# Fitting a helical minibinder to a response regulatory domain

The surface covered by the binder lay along one target helix, a neighbouring loop and the start of another helix. It offered a strip of hydrophobic side chains bordered by charged and polar groups. The target was a response regulatory domain-containing protein from Gammaproteobacteria, and the binder was a 64-residue minibinder that met it with helices 1 and 3.

Target sequence: MISSETSPVETRIVIIDDEPQIRKFLDIALRTQKYKTTLCETGYKGLEALATQGADLVILDLGLPDLDGKEVLQELRSWSNVPVIVLSVRADEYEKVALLDAGANDYMTKPFSVQELLARIRVILRNQPIQQEAHIYDDGYLKVDVTQRLVWVEQQPITLTRKEFRWCFKKYAETKQVEF

Starting binder sequence: DKEEYKELFKELFEEYYNDLPLDDREREAFQSIYEQFENAEGDDEDMEELFQEFLDFLLKEMQQ

Predicted structure:
């Protein structure tokens, strides 16, 4: 057995689902695959977590208490291309098409199997090219790449803490009328 | 690893055993699965496979 050194890069999955039993279940299932999870019970908390911590994939339930899941997806797509798998109890063809048009990468109906979900996650993560729609603020003095979480002042790259970047992101979000 | 799966299974067992509307036969099957985990002698891949089957069982019960 070759021990690998701990990789500083862990795959992070954000789970947005208001049912505590489902959130706990998915947390445990994904941890067996060595994914790092962030659990969010509302759409607003999901969007905030994605803005401040980022993620490699999002699992999004439609039945959220604060926002329609489609609204969460639309807001996310105004500043992020992170892959999204939607989970829903309904398989209406119209709703499936509408979610894919809004930017979902995959759609699964309940009931689903854990093995199917994990396989879809693996496929999405393996096939994710760097397709960058530019989510960039640049006024000549301050440049912010929201997707890559990079900041330049007077064309000099600077390193921000997570808290400092969240502050800069809030300024970018205000220019795009994104609410948390 | 084997210890990690046992701990995760224990966490799921405690979380869901009393919350699911299981009849006596289902509860006994649930406890039999728990004992299989405690007595499992396979490698990590065997434990992962057993754990995935257990997760599928739980998810099916929650999605009824």
């Amino acid at each position: 057995m070759i021990s690998s050194e701990t990789s500083p890069v862990e795959t992070r999955i954000v789970i947005i689902d208001d049912e505590p039993q489902i959130r706990k279940f998915l947390d445990i299932a994904l941890r067996t695959q060595k994914y790092k999870t962030t659990l969010c019970e509302t759409g607003y908390k999901g969007l905030e977590a994605l803005a401040t911590q980022g993620a490699d994939l999002v699992i999004l339930d439609l039945g959220l208490p604060d926002l329609d899941g489609k609204e969460v997806l639309q807001e996310l797509r105004s500043w992020s291309n992170v892959p999204v798998i939607v989970l829903s109890v309904r398989a209406d063809e119209y709703e499936k098409v509408a979610l894919l048009d809004a930017g979902a990468n995959d759609y699964m109906t309940k009931p689903f199997s854990v093995q199917e979900l994990l396989a879809r996650i693996r496929v999405i993560l393996r096939n994710q090219p760097i397709q960058q729609e530019a989510h960039i603020y640049d006024d000549g003095y301050l440049k912010v790449d929201v997707t890559q979480r990079l900041v330049w002042v007077e064309q000099q790259p600077i390193t921000l803490t997570r808290k400092e970047f969240r502050w800069c992101f809030k300024k970018y979000a205000e220019t795009k009328q994104v609410e948390f | 690893d084997k210890e990690e799966y046992k701990e995760l299974f224990k966490e799921l067992f405690e979380e869901y055993y009393n919350d699911l509307p299981l009849d006596d036969r289902e509860r006994e099957a649930f406890q039999s699965i728990y004992e299989q985990f405690e007595n499992a002698e396979g490698d990590d891949e065997d434990m992962e496979e057993l754990f995935q089957e257990f997760l599928d069982f739980l998810l099916k019960e929650m999605q009824q």

Every structure and binding outcome described here was computed rather than measured. Each variant was made from, and compared with, the parent, meaning the best design up to that point.

## The hydrophobic strip from Phe25 to Thr32

The p.Leu58Ala variant was predicted to perform worse against the target than the parent. Leu58, in binder helix 3, had rested against target Phe25, and the variant could not be placed on the target with confidence. Alanine was probably too short to cover the aromatic ring.

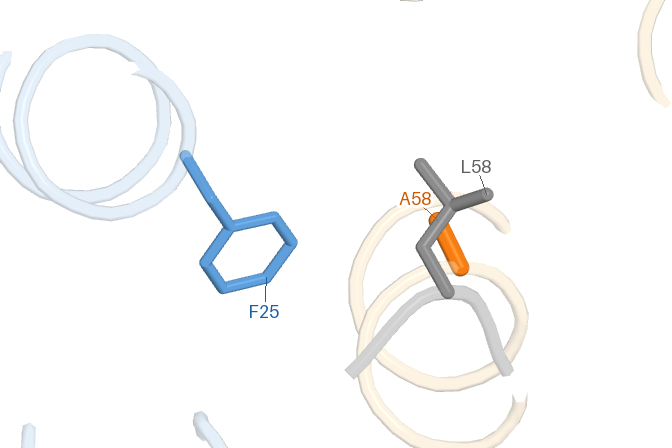
The p.Leu58Ala mutation beside target Phe25, with the old side chain in gray, the new one in orange and target residues in blue. Each close-up shows one of several predicted models, with close polar atoms joined by dashes; the text counts only contacts that most of the models share.

The pair p.Leu8Ile and p.Glu15Arg, both in helix 1, amounted to a predicted downgrade in binding. Binder Leu8 had lain against target Ile28 and Thr32, while Glu15 had grazed target Lys24. No reliable complex emerged. Isoleucine branches nearer the backbone, and arginine could repel the lysine, so either mutation might have been responsible.

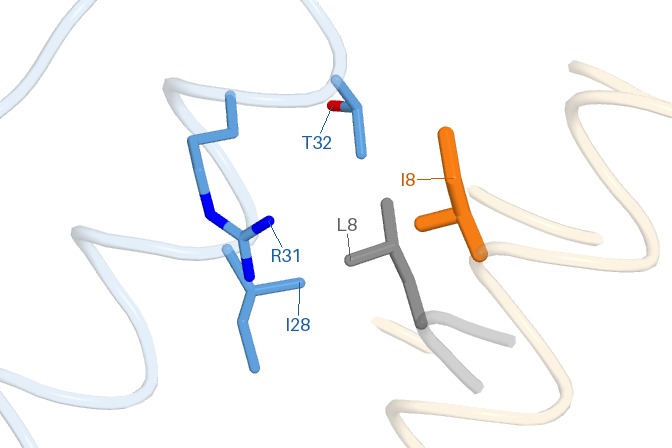
The p.Leu8Ile mutation with target Ile28, Arg31 and Thr32.

Together, p.Phe51Ile, p.Leu55Tyr and p.Met62Tyr placed the binder below the parent in predicted binding. Along helix 3, Phe51 had covered target Ile28 and Thr32, Leu55 had met Phe25, Ala29 and Val114, and Met62 had reached Gln21, Ile22 and Phe25. The variant's position was uncertain. Removing one ring and adding two bulky ones may have spoiled the fit of this face.

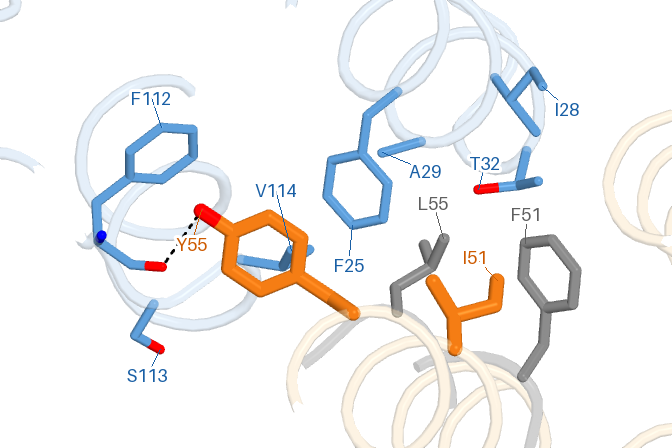
The p.Leu55Tyr and p.Phe51Ile mutations with nearby target residues, including Phe25, Ile28, Ala29 and Thr32.

Combining p.Glu15His with p.Phe51Ala appeared to impair modelled binding. No dependable arrangement was found. The binder had lost a negative charge near target Lys24 and the ring over target Ile28 and Thr32. The latter seemed the greater loss, although the two were not separated.

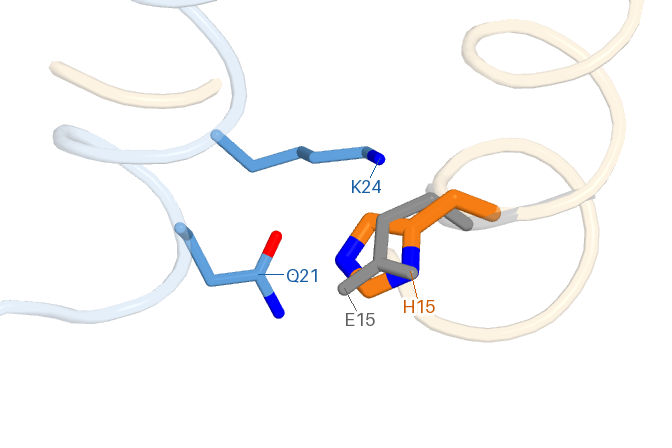
The p.Glu15His mutation with target Gln21 and Lys24.

## The rim and the outer surface

The p.Glu4Tyr mutation left the binder, by prediction, neither tighter nor looser than the parent. Glu4, early in helix 1, had formed a salt bridge with target Lys34. Tyrosine instead lay against Arg31 and Lys34 and hydrogen-bonded to the Arg31 backbone, while binder Leu8 also reached Arg31. The new contacts apparently offset the lost ion pair, and the mutation was not kept.

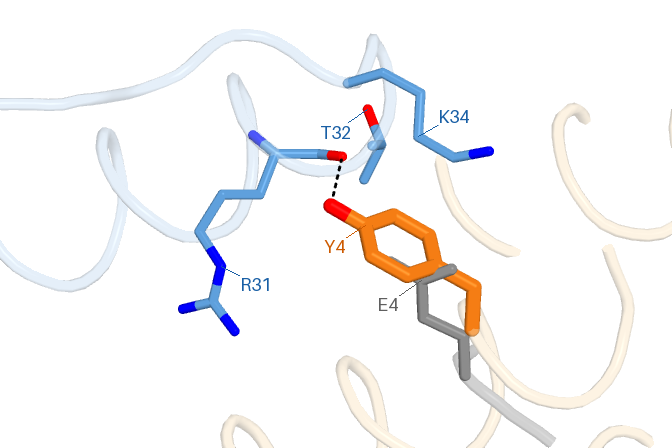
The p.Glu4Tyr mutation with target Arg31, Thr32 and Lys34.

The variant carrying p.Glu11Gln and p.Gln63Ala was expected to bind less well than the parent. Binder Glu11 had formed salt bridges with target Lys24 and Arg31 and touched Ile28. Binder Gln63 had rested on target Pro111 and hydrogen-bonded to the Phe112 backbone. Glutamine lacks the charge and alanine the hydrogen-bonding side chain, and either loss could explain why the complex became uncertain.

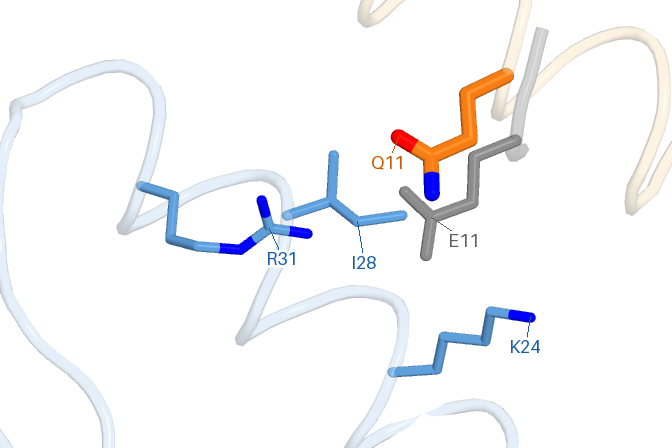
The p.Glu11Gln mutation with target Lys24, Ile28 and Arg31.

Introducing p.Tyr16Thr with p.Asp56Leu was a step down in computed binding. Binder Tyr16 had hydrogen-bonded to the target backbone at Gln21 and Phe25, and Asp56 to the backbone at Val114. The variant had no well-defined placement. Threonine probably lacked the ring's reach, and leucine put a nonpolar group next to a polar partner.

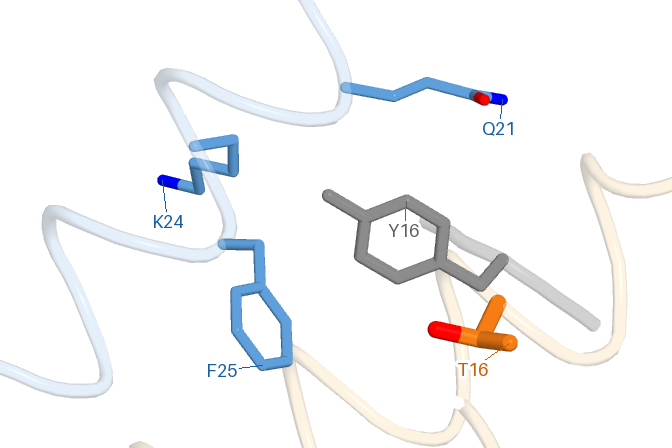
The p.Tyr16Thr mutation with target Gln21, Lys24 and Phe25, shown with the variant laid onto the earlier design's pose.

With p.Glu15Val and p.Met62Phe, predicted binding fell below that of the parent. Again the binder could not be positioned reliably. Valine, a poor helix former, removed the charge near target Lys24, while a rigid ring may have fitted less readily than methionine among target Gln21, Ile22 and Phe25.

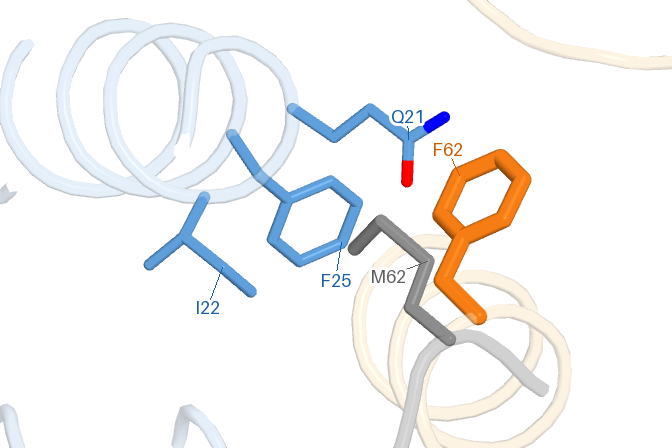
The p.Met62Phe mutation with target Gln21, Ile22 and Phe25.

The p.Glu38Lys mutation appeared to have no effect on predicted binding. This position in binder helix 2 made no lasting target contact with either side chain, which probably explained why the charge reversal was tolerated. The starting design remained the parent.

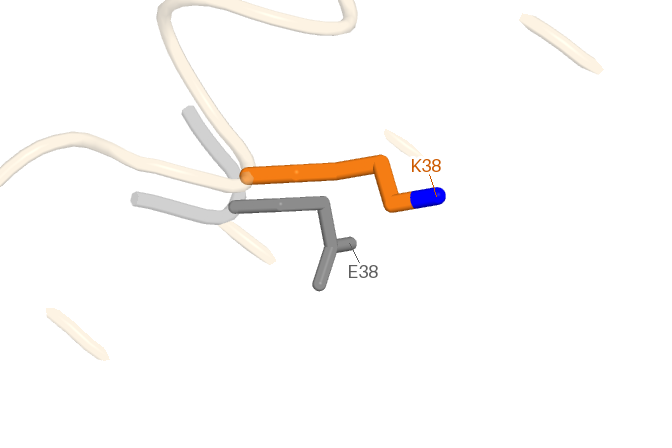
The p.Glu38Lys mutation, with no target residue close enough to be drawn.

## Around the target's Gln21 to Ile28 segment

The p.Met62Leu mutation likely made a tighter binder, according to the prediction. Leucine retained methionine's contacts with target Gln21 and Phe25, though not Ile22, and binder Tyr16 now packed against Phe25 too. A compact, less flexible side chain may have let both helices settle around that ring. This variant became the parent.

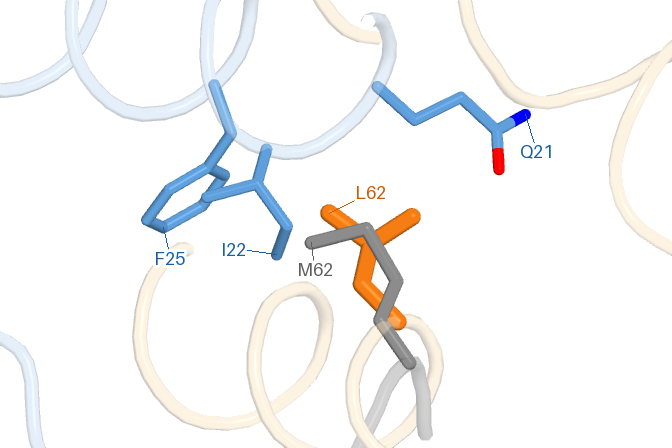
The p.Met62Leu mutation with target Gln21, Ile22 and Phe25.

The variant combining p.Glu11His, p.Phe51Val and p.Leu58Glu was predicted to perform far worse than its parent. No credible complex was obtained. It gave up the salt bridges to target Lys24 and Arg31, shrank the side chain over target Thr32, and put a charge where leucine had met target Phe25. Any of these could have been costly.

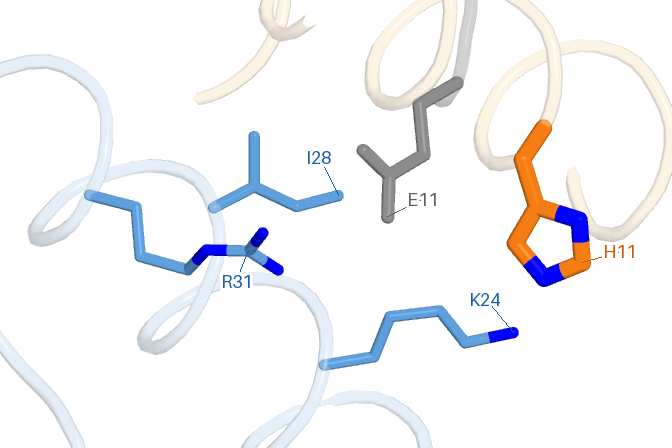
The p.Glu11His mutation with target Lys24, Ile28 and Arg31.

The p.Leu12Ala mutation was a large upgrade in predicted binding. Binder Leu12 had pressed against target Ile28, which alanine only brushed. Elsewhere on helix 1, Tyr5 gained contact with target Thr32 and Leu8 with Arg31, while Glu11 left Ile28 and approached the like-charged Asp27. These contacts did not fully explain so large a gain, but leucine may have crowded Ile28 and kept the helix from seating well. Ala12 was carried forward.

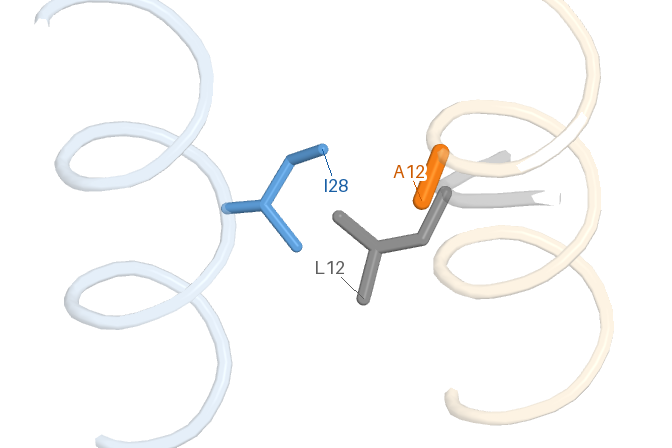
The p.Leu12Ala mutation beside target Ile28.

The combination of p.Tyr16Phe, p.Asp19Ala and p.Leu58Val stood above the parent in computed binding. Binder Phe16 stayed against target Lys24 and Phe25 but lost tyrosine's hydrogen bonds and its contact with Gln21. Asp19 had scarcely reached target Gln21, whereas Ala19 made a backbone hydrogen bond with it. Val58 still covered Phe25. Binder Ala12 now packed against Ile28, and the salt bridge from Glu4 to target Lys34 disappeared. Slightly smaller side chains may have allowed a closer fit, though none could be credited alone. All three mutations were retained.

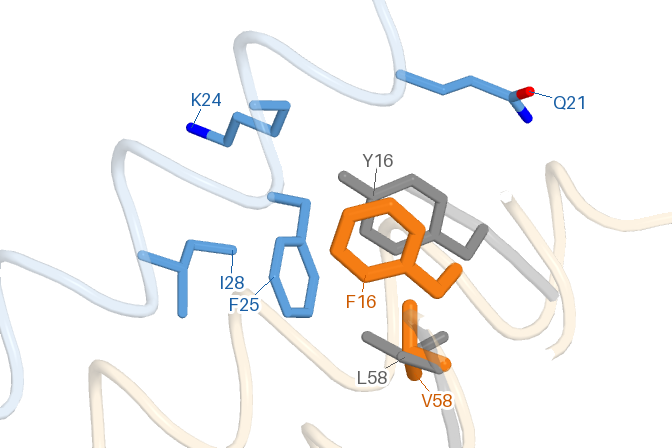
The p.Tyr16Phe and p.Leu58Val mutations with target Gln21, Lys24, Phe25 and Ile28.

Against this new parent, p.Val58Asn was predicted to bind far worse. Asparagine still touched target Phe25, but binder Phe51 lost contact with Ile28, and the return of the Glu4 salt bridge did not compensate. Since asparagine is close to valine in size, the likely cost was burying a polar amide against the ring.

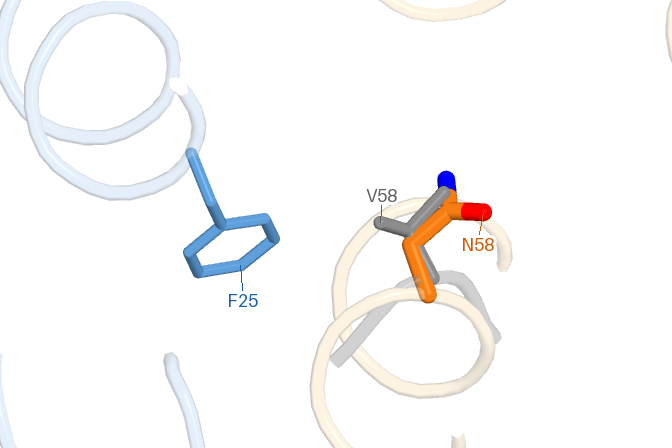
The p.Val58Asn mutation beside target Phe25.

## The Pro111 to Gln115 edge

The p.Leu59Trp mutation was neutral for predicted binding. Binder Leu59 had contacted target Phe25, Phe112, Ser113 and Val114. Tryptophan kept these, reached Ile22 and hydrogen-bonded to the Phe112 backbone. However, binder Leu55 lost its packing against Ala29, as did Gln63 against Phe112. The larger ring seemed to gain contacts at its neighbours' expense, and Leu59 stayed.

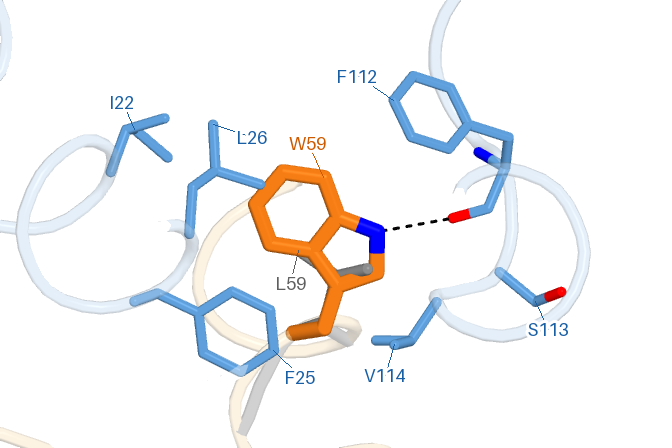
The p.Leu59Trp mutation with target Ile22, Phe25, Leu26, Phe112, Ser113 and Val114.

The pair p.Phe30Leu and p.Asp56Ser placed the binder above the parent in predicted binding. Position 30, in helix 2, had no persistent target contact before or after. Asp56 by then only skimmed target Val114, whereas Ser56 hydrogen-bonded to Gln115. That bond was a plausible source of the gain, but an effect of Leu30 on the binder's own fold could not be excluded. Both were kept.

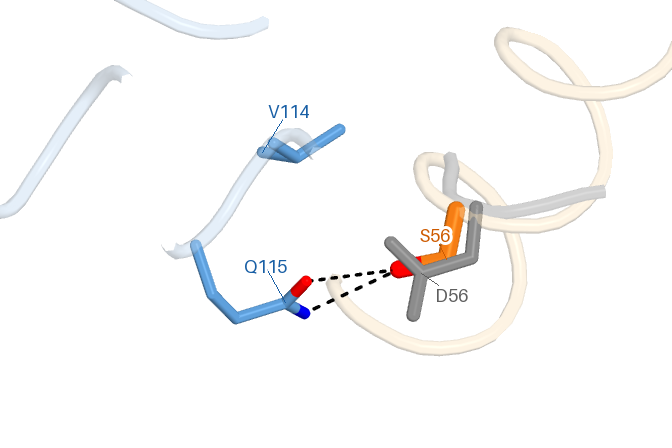
The p.Asp56Ser mutation with target Val114 and Gln115.

## The whole interface

The best design overall carried p.Leu12Ala, p.Tyr16Phe, p.Asp19Ala, p.Phe30Leu, p.Asp56Ser, p.Leu58Val and p.Met62Leu. It was predicted to bind far better than the starting design, with a confidently modelled interface.

Final binder sequence: DKEEYKELFKEAFEEFYNALPLDDREREALQSIYEQFENAEGDDEDMEELFQEFLSFVLKELQQ

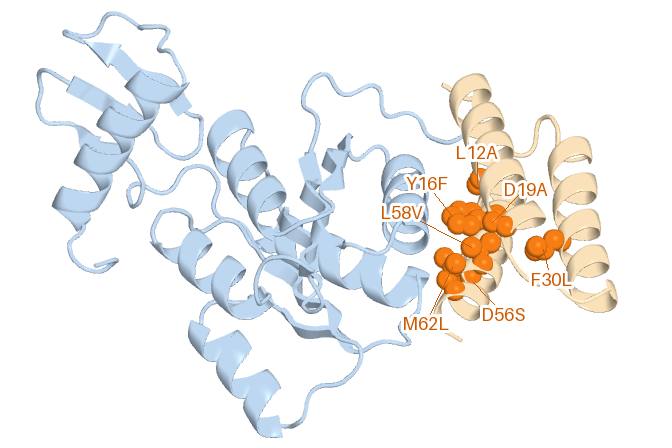
The final complex, with the target in pale blue, the binder in pale orange and side chains that differ from the start as orange spheres.

The predictions favored a close-fitting nonpolar enclosure of target Phe25, supplied by binder Phe16, Leu55, Val58, Leu59 and Leu62. Position 58 suited valine or leucine, and position 62 suited leucine over methionine. Target Ile28 and Thr32 were covered by binder Leu8 and Phe51, with Tyr5 alongside Thr32, and the largest gain from a single mutation came from a small alanine at position 12 facing Ile28.

At the rim, the favored design kept acidic Glu11 against target Lys24 and Arg31, Glu15 beside Lys24, a small polar Ser56 for Gln115, and Gln63 for the Phe112 backbone. Support for these choices, and for Leu8 and Phe51, came only from combined mutations.

The predictions argued most clearly against a polar or very short side chain at binder position 58 and a bulky one at position 12. More tentatively, they disfavored aromatic rings at 62, a smaller side chain at 51 and loss of the charge at 11. Larger rings at positions 4 and 59 added contacts but no predicted benefit.